# Mutating a minibinder against a bacterial NlpC/P60 protein

The target is a bacterial NlpC/P60 domain-containing protein.

Target sequence: MDKNYDDYINNAIDWAKGHLNSKEYCYICLAFVEDALERSNNIEIFGGDTAKESADLYEANKQTGMPPKGTFVFYDCLGVINGERKNWGHVGLSIGNGEVIHAWDMVRINNYLDVEKLTSAPGWEKPKFIGWVSLDRIMLGFKRKIYKN

Starting binder, 69 residues: MSKLAKLIEEAIEQAKEVSGPVLSQLLAIREQHQEAVARGLSEAEDAQIKAQLIMVARKHGIDLDFTAE

Folding the sequences together gives this model.
């Protein structure tokens, strides 16, 4: 594993853990994992507009099994935001040993397959695991960025 | 003014320097929020309107501090 990405991974995980139980990222799970990586490392990464779009863009379905530490872990997740029903997707950050930190009803840590069993909000179906994506792919084209908070 | 209402106004102010279509989207979000408040805004509605606001803002480079107290 590249030592530079190890620092990025550890910073993102520390940032994410600092938000355990926060409800601020409800319905915006992609923003949570991107903020964790971006704000903790002063970078900007470029994915899709939703978790499902990012999963497709990154080809998450090409990597299955237990997600390695520091990967984005993607799910299909059909539901409703502001009257629009579609597969918005779901995504979390792997912290190792099959555990994923993610914004569900609040920021939680779950085994990556137990995410499929969580109680969904009204209008939402249960998530279905797609696969995972390493920072090698996620970091393509990244830029440095200063965050004020 | 509620926290979400303040975030919406901040996004609108920034969008004046971005583009007319983005501003129109944010004005529609403000109207939706005002209508929801009139109906008795639920926690779920608040979270969903906030999610739409944040997704629009992130797509168009509008930086909102929605995690501050």
């Amino acid at each position: 594993m590249d030592k530079n990405y190890d620092d990025y991974i550890n910073n993102a995980i520390d940032w994410a853990k600092g938000h355990l139980n926060s409800k601020e990222y409800c319905y915006i799970c992609l923003a949570f994992v991107e903020d964790a990586l971006e704000r903790s490392n002063n970078i900007e990464i470029f994915g899709g507009d939703t978790a499902k779009e990012s999963a497709d863009l990154y080809e998450a379905n090409k990597q299955t099994g237990m997600p390695p530490k520091g990967t984005f872990v993607f799910y299909d997740c059909l539901g409703v935001i502001n009257g629009e029903r579609k597969n918005w997707g779901h995504v979390g950050l792997s912290i190792g040993n099959g555990e994923v930190i993610h914004a569900w009803d609040m920021v939680r840590i779950n085994n990556y397959l137990d995410v499929e069993k969580l109680t969904s909000a009204p209008g939402w179906e249960k998530p279905k695991f797609i696969g995972w994506v390493s920072l090698d792919r996620i970091m393509l084209g990244f830029k440095r960025k200063i965050y004020k908070n | 003014m509620s926290k979400l209402a303040k975030l919406i106004e901040e996004a609108i102010e920034q969008a004046k320097e971005v583009s007319g279509p983005v501003l129109s989207q944010l004005l529609a979000i403000r109207e939706q929020h005002q209508e929801a408040v009139a109906r008795g805004l639920s926690e779920a509605e608040d979270a969903q309107i906030k999610a739409q606001l944040i997704m629009v803002a992130r797509k168009h480079g509008i930086d909102l501090d929605f995690t501050a107290e």

The target's site includes a loop from K23 to I28, a helical surface bearing A31, E34, D35 and R39, and a patch around I81, N82 and W88. All structures and binding effects here are computed, not measured. Each mutant is made from, and compared with, the best design so far, and mutations carry forward only where stated.

## A to L at position 51, K to R at position 59

Consider this pair. Does it raise, lower, or preserve binding? It lowers predicted binding sharply. Originally, binder A51 rests against target Y27, and binder K59 forms a salt bridge with target D49. The mutant cannot be placed reliably, and either mutation could be responsible.

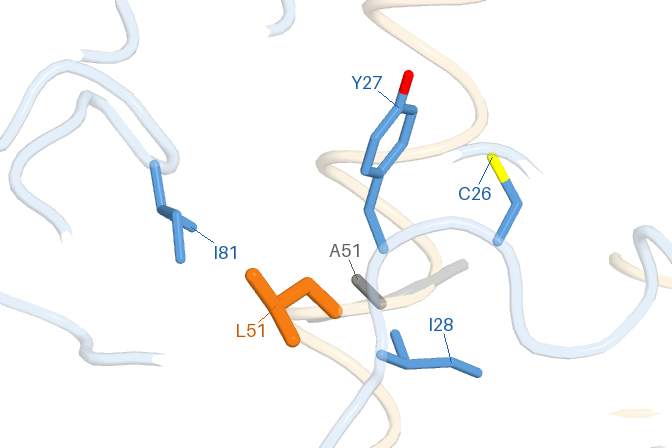
A to L at position 51, with the old side chain gray, the new one orange, and target C26, Y27, I28 and I81 blue. Throughout, dashed lines are the polar contacts of just the one model drawn; only those that persist from model to model count as bonds in the text.

## G to D at position 20

Does G to D at position 20 hurt binding? Yes, the prediction is far worse. This glycine in the binder's second helix has no lasting target contact, so contacts do not explain the result.

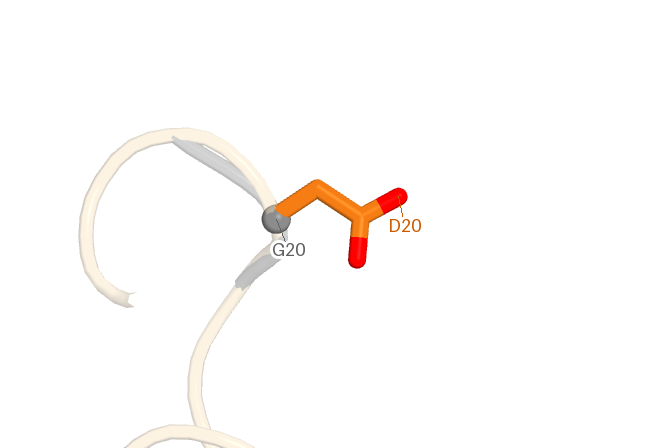
G to D at position 20, overlaid on the earlier design's pose.

## R to I at position 58

Assess whether R to I at position 58 damages binding. It does; modelled binding suffers badly. Binder R58 lies against target A31 and forms salt bridges with target E34, D35 and E38. Isoleucine cannot pair with these acids, which may be why no dependable complex emerges.

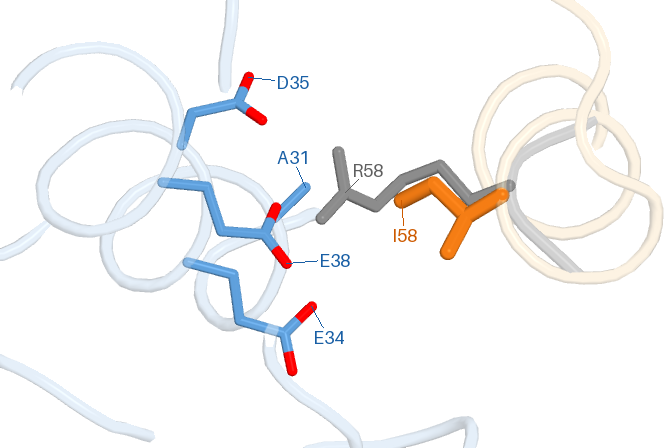
R to I at position 58, overlaid on the earlier pose beside target A31, E34, D35 and E38.

## I to F at position 54

Consider I to F at position 54. Does binding rise, fall, or hold? It is predicted to hold. The ring keeps isoleucine's contact with target I28 and also reaches A31. Other gains may be offset as binder A51 loses target Y27 and binder R58 loses target A31 and D35.

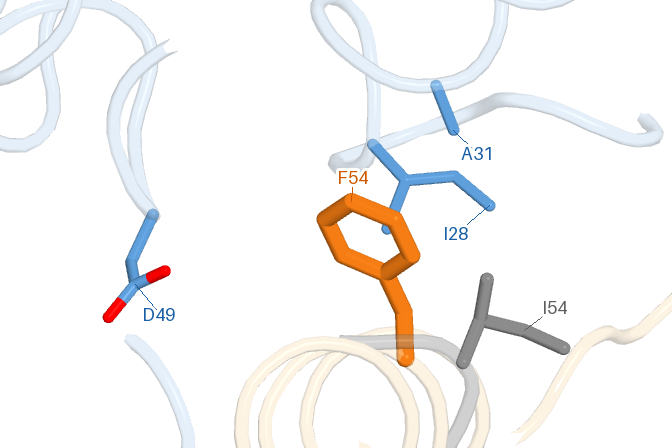
I to F at position 54, near target I28, A31 and D49.

## Q to N at position 52

Does Q to N at position 52 hurt binding? Yes, computed binding drops steeply, with no clear bound arrangement. Binder Q52 hydrogen-bonds to target N82, and the shorter asparagine may leave its polar amide poorly positioned.

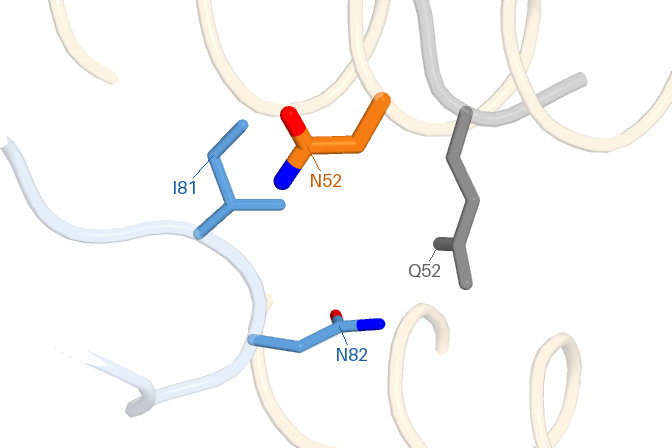
Q to N at position 52, near target I81 and N82.

## A to D at position 44

Assess whether A to D at position 44 damages binding. It doesn't; predicted binding improves. Alanine makes no consistent contact, whereas aspartate touches and hydrogen-bonds to target Y27, plausibly because a carboxylate suits tyrosine's hydroxyl. This mutation carries forward.

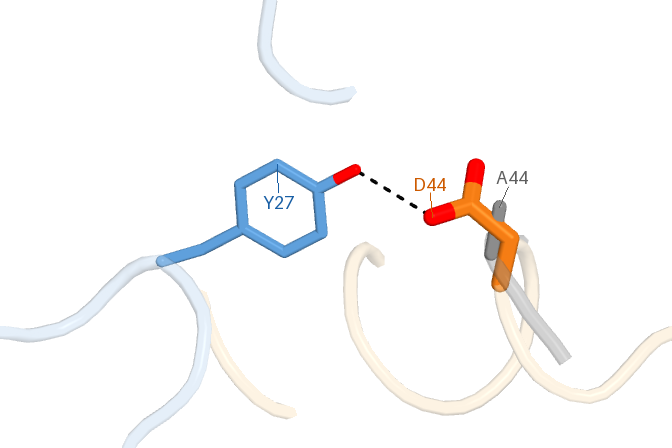
A to D at position 44, beside target Y27.

## Q to V at position 52

Does Q to V at position 52 hurt binding? No, it is predicted to help, and it is kept. Valine replaces the hydrogen bond to target N82 with packing against that residue. Given asparagine's result, a short side chain here apparently does better when nonpolar.

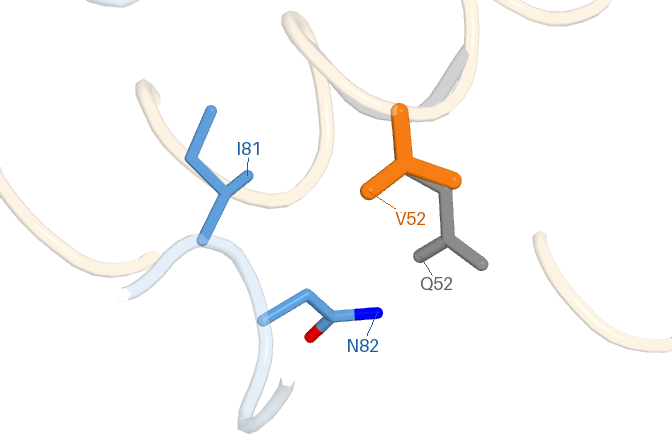
Q to V at position 52, near target I81 and N82.

## F to E at position 66

Assess whether F to E at position 66 damages binding. It does; expected binding suffers greatly, and the binder's placement becomes uncertain. Binder F66, in the terminal loop, nestles against target Y25 and I28, a hydrophobic surface that probably accommodates charge poorly.

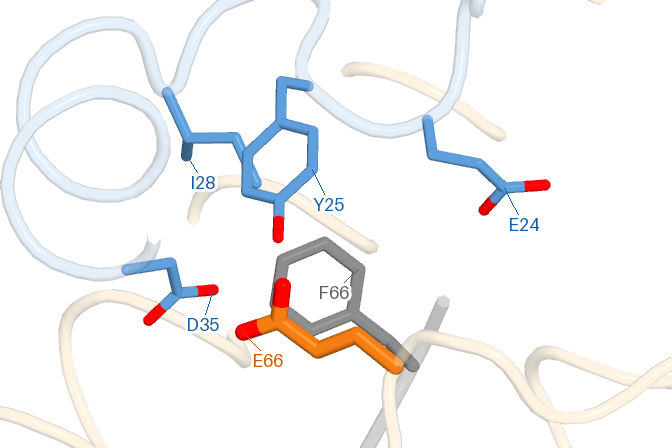
F to E at position 66, overlaid on the earlier pose beside target E24, Y25, I28 and D35.

## F to P at position 66, E to N at position 69

Consider these mutations together. Do they raise, lower, or preserve binding? They raise predicted binding greatly, and both carry forward. Proline retains phenylalanine's nonpolar contact with target Y25 and I28, while neither residue at position 69 engages the target steadily.

Nearby, binder D65 gains packing with target R39, and binder T67 with target E24. Binder K50 loses its salt bridge to target E24, and binder R58 loses those to target E34 and E38 while nearing the positive R39. Proline may stiffen the loop, but neither mutation can be credited alone.

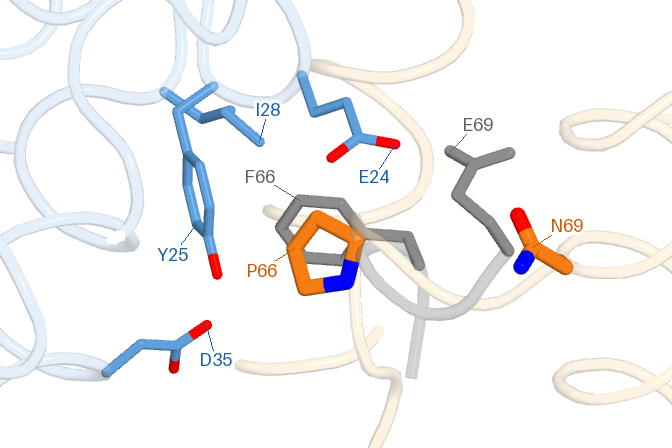
F to P at position 66 and E to N at position 69, with target E24, Y25, I28 and D35.

## Q to S at position 48, K to E at position 59

Does this pair hurt binding? Yes, modelled binding is far weaker. Serine keeps glutamine's hydrogen bond to the target's N82 backbone but loses its packing against Y27. Glutamate replaces lysine against target D49, bringing negative charges together. Either effect could contribute.

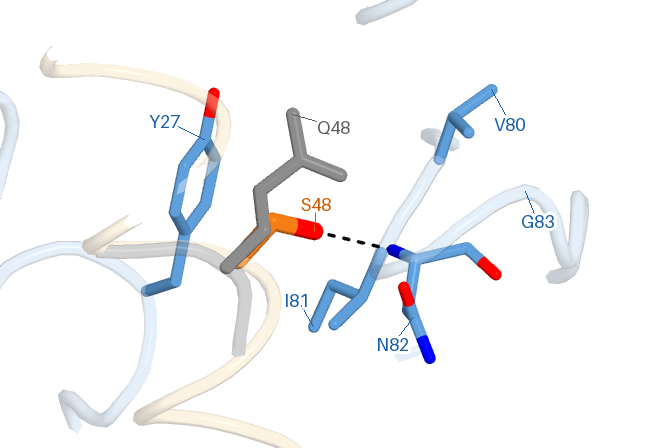
Q to S at position 48, near target Y27, I81 and N82.

## L to K at position 27

Assess whether L to K at position 27 damages binding. It does; predicted binding falls a long way. Neither residue stays in touch with the target, so contacts offer no explanation. Lysine might disturb the binder's own fold.

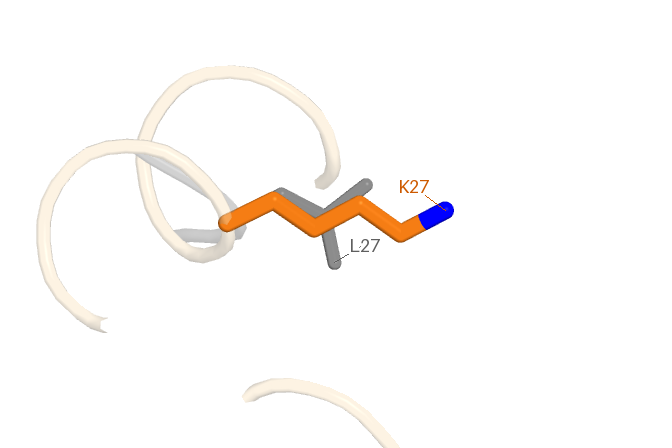
L to K at position 27 of the binder.

## Q to M at position 48, D to I at position 63

Consider this combination. Does binding rise, fall, or hold? It is predicted to fall. Methionine keeps contact with target Y27 and adds I81, but loses the hydrogen bond to N82's backbone. Isoleucine exchanges aspartate's salt bridges with target R39 and K145 for packing against K145. Their separate effects are unknown.

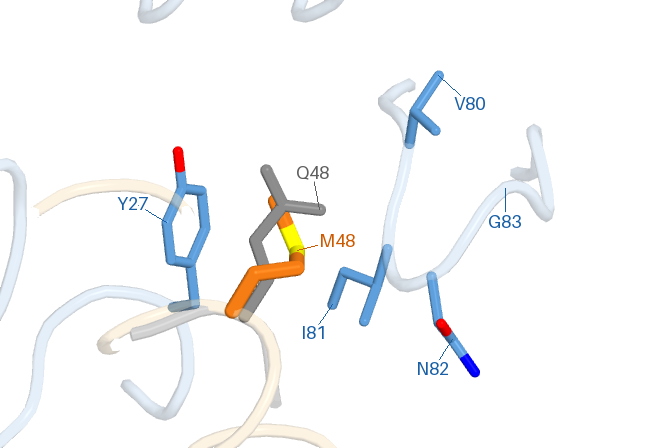
Q to M at position 48, near target Y27, I81 and N82.

## R to K at position 58

Does R to K at position 58 hurt binding? Yes, the prediction is much worse, leaving no reliable placement. Arginine here touches target A31 and pairs with D35, despite the nearby R39. Lysine preserves the charge, so arginine's reach or broad guanidinium group probably matters.

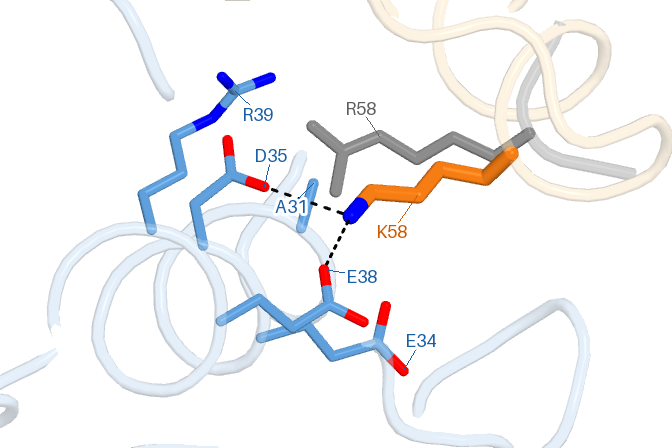
R to K at position 58, near target A31, E34, D35, E38 and R39.

## T to N at position 67

Assess whether T to N at position 67 damages binding. It doesn't; computed binding is stable. Threonine touches target E24 and Y25, while asparagine keeps Y25 and hydrogen-bonds to it. Binder K50 regains its salt bridge with target E24, and the exchange appears even.

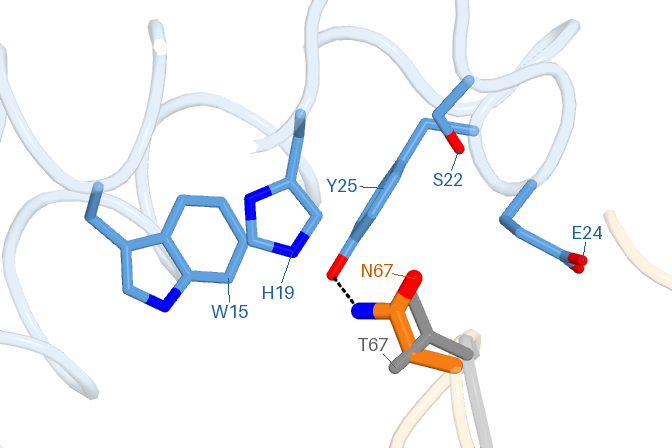
T to N at position 67, near target H19, E24 and Y25.

## E to K at position 43, R to L at position 58

Consider these two mutations. Do they raise, lower, or preserve binding? They lower expected binding severely, and no convincing complex forms. Binder E43 normally pairs with target K23, and binder R58 with target D35. Neither replacement can make those salt bridges, although losing arginine alone might suffice.

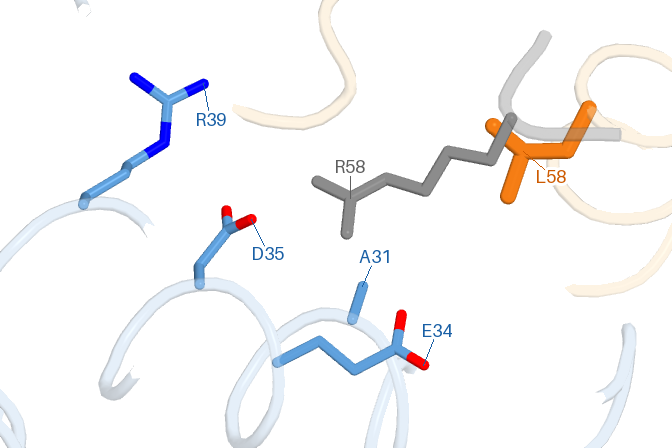
R to L at position 58, near target A31, E34, D35 and R39.

## D to T at position 63

Does D to T at position 63 hurt binding? No, predicted binding is essentially unchanged. Threonine gives up salt bridges with target R39 and K145, but hydrogen-bonds to K145 and lies against it and Y147. These contacts may compensate, along with binder R58's renewed pairing with target E34 and E38.

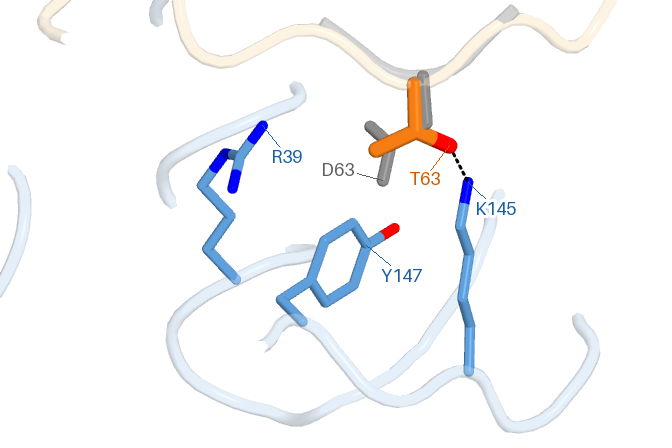
D to T at position 63, near target R39, K145 and Y147.

## I to F at position 54, revisited

Assess whether I to F at position 54 damages binding in the best design so far. It does; modelled binding suffers heavily. Like isoleucine, the ring touches target I28, but this time it misses A31, and binder M55 loses target I81. Tolerance for its bulk seems to depend on the surrounding sequence.

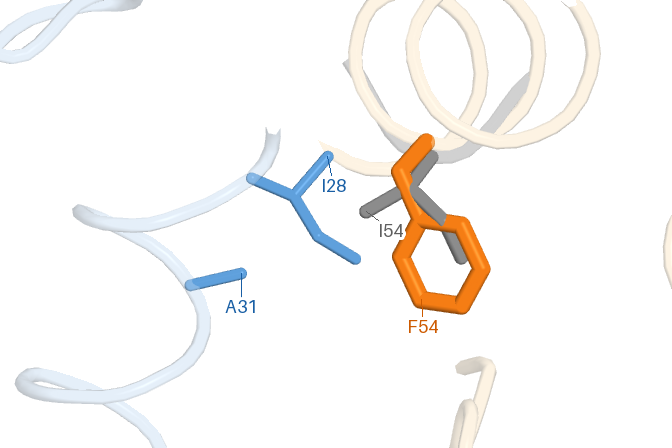
I to F at position 54, near target I28 and A31.

## K to Q at position 3

Consider K to Q at position 3. Does binding rise, fall, or hold? It is predicted to fall sharply. From the first helix, binder K3 forms a salt bridge with target E24. Neutral glutamine only grazes that residue, suggesting that the charge pairing matters.

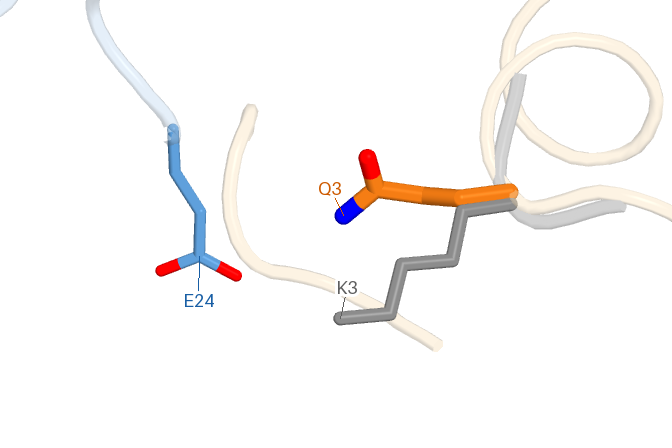
K to Q at position 3, beside target E24.

## A to L at position 47

Does A to L at position 47 hurt binding? No, computed binding stays about level. Leucine keeps alanine's contact with target Y27 and adds C26, while binder R58 regains salt bridges with target E34 and E38. The added contacts bring no evident benefit.

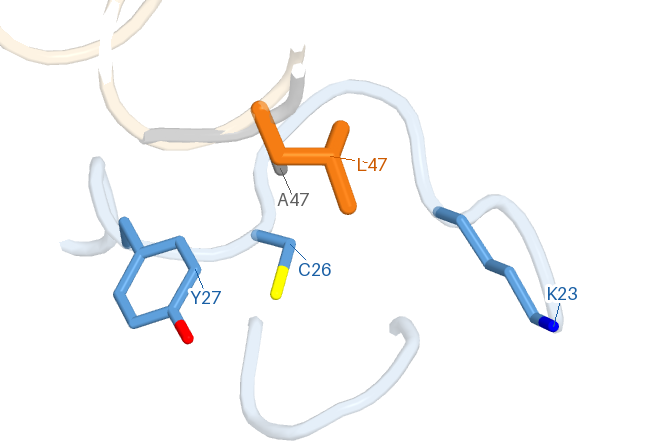
A to L at position 47, near target K23, C26 and Y27.

## The final design

The best design overall carries A to D at position 44, Q to V at position 52, F to P at position 66 and E to N at position 69. Its interface is modelled with confidence, and it is predicted to bind far better than the start.

Final sequence: MSKLAKLIEEAIEQAKEVSGPVLSQLLAIREQHQEAVARGLSEDEDAQIKAVLIMVARKHGIDLDPTAN

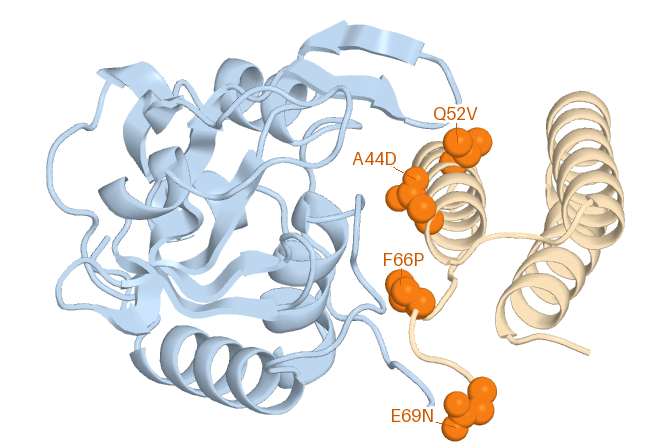
The final complex, with the target pale blue, the binder pale orange, and side chains that differ from the start as orange spheres.

## What this target wants from a binder

The predictions favor an interface centered on the binder's third helix. Binder D44 offers target Y27 a hydrogen-bond acceptor, while binder A47, Q48 and A51 pack around the same tyrosine. Nonpolar binder residues cover neighboring surfaces: V52 meets target N82, I54 meets target I28, and M55 meets target I81 and W88.

They also favor arginine at position 58 facing target D35, a positive side chain at position 3 facing target E24, and a nonpolar residue at position 66, with proline alongside binder N69 faring best. Binder positions 47, 63 and 67 tolerate the alternatives tried.

The predictions argue against replacing binder R58, even with lysine, and against glutamine at position 3, aspartate at 20, lysine at 27, asparagine at 52, glutamate at 66 and, in the final design, phenylalanine at 54. Mutations at binder positions 43, 48, 51 and 59 also fare poorly, but appear only in pairs, so their individual costs remain uncertain.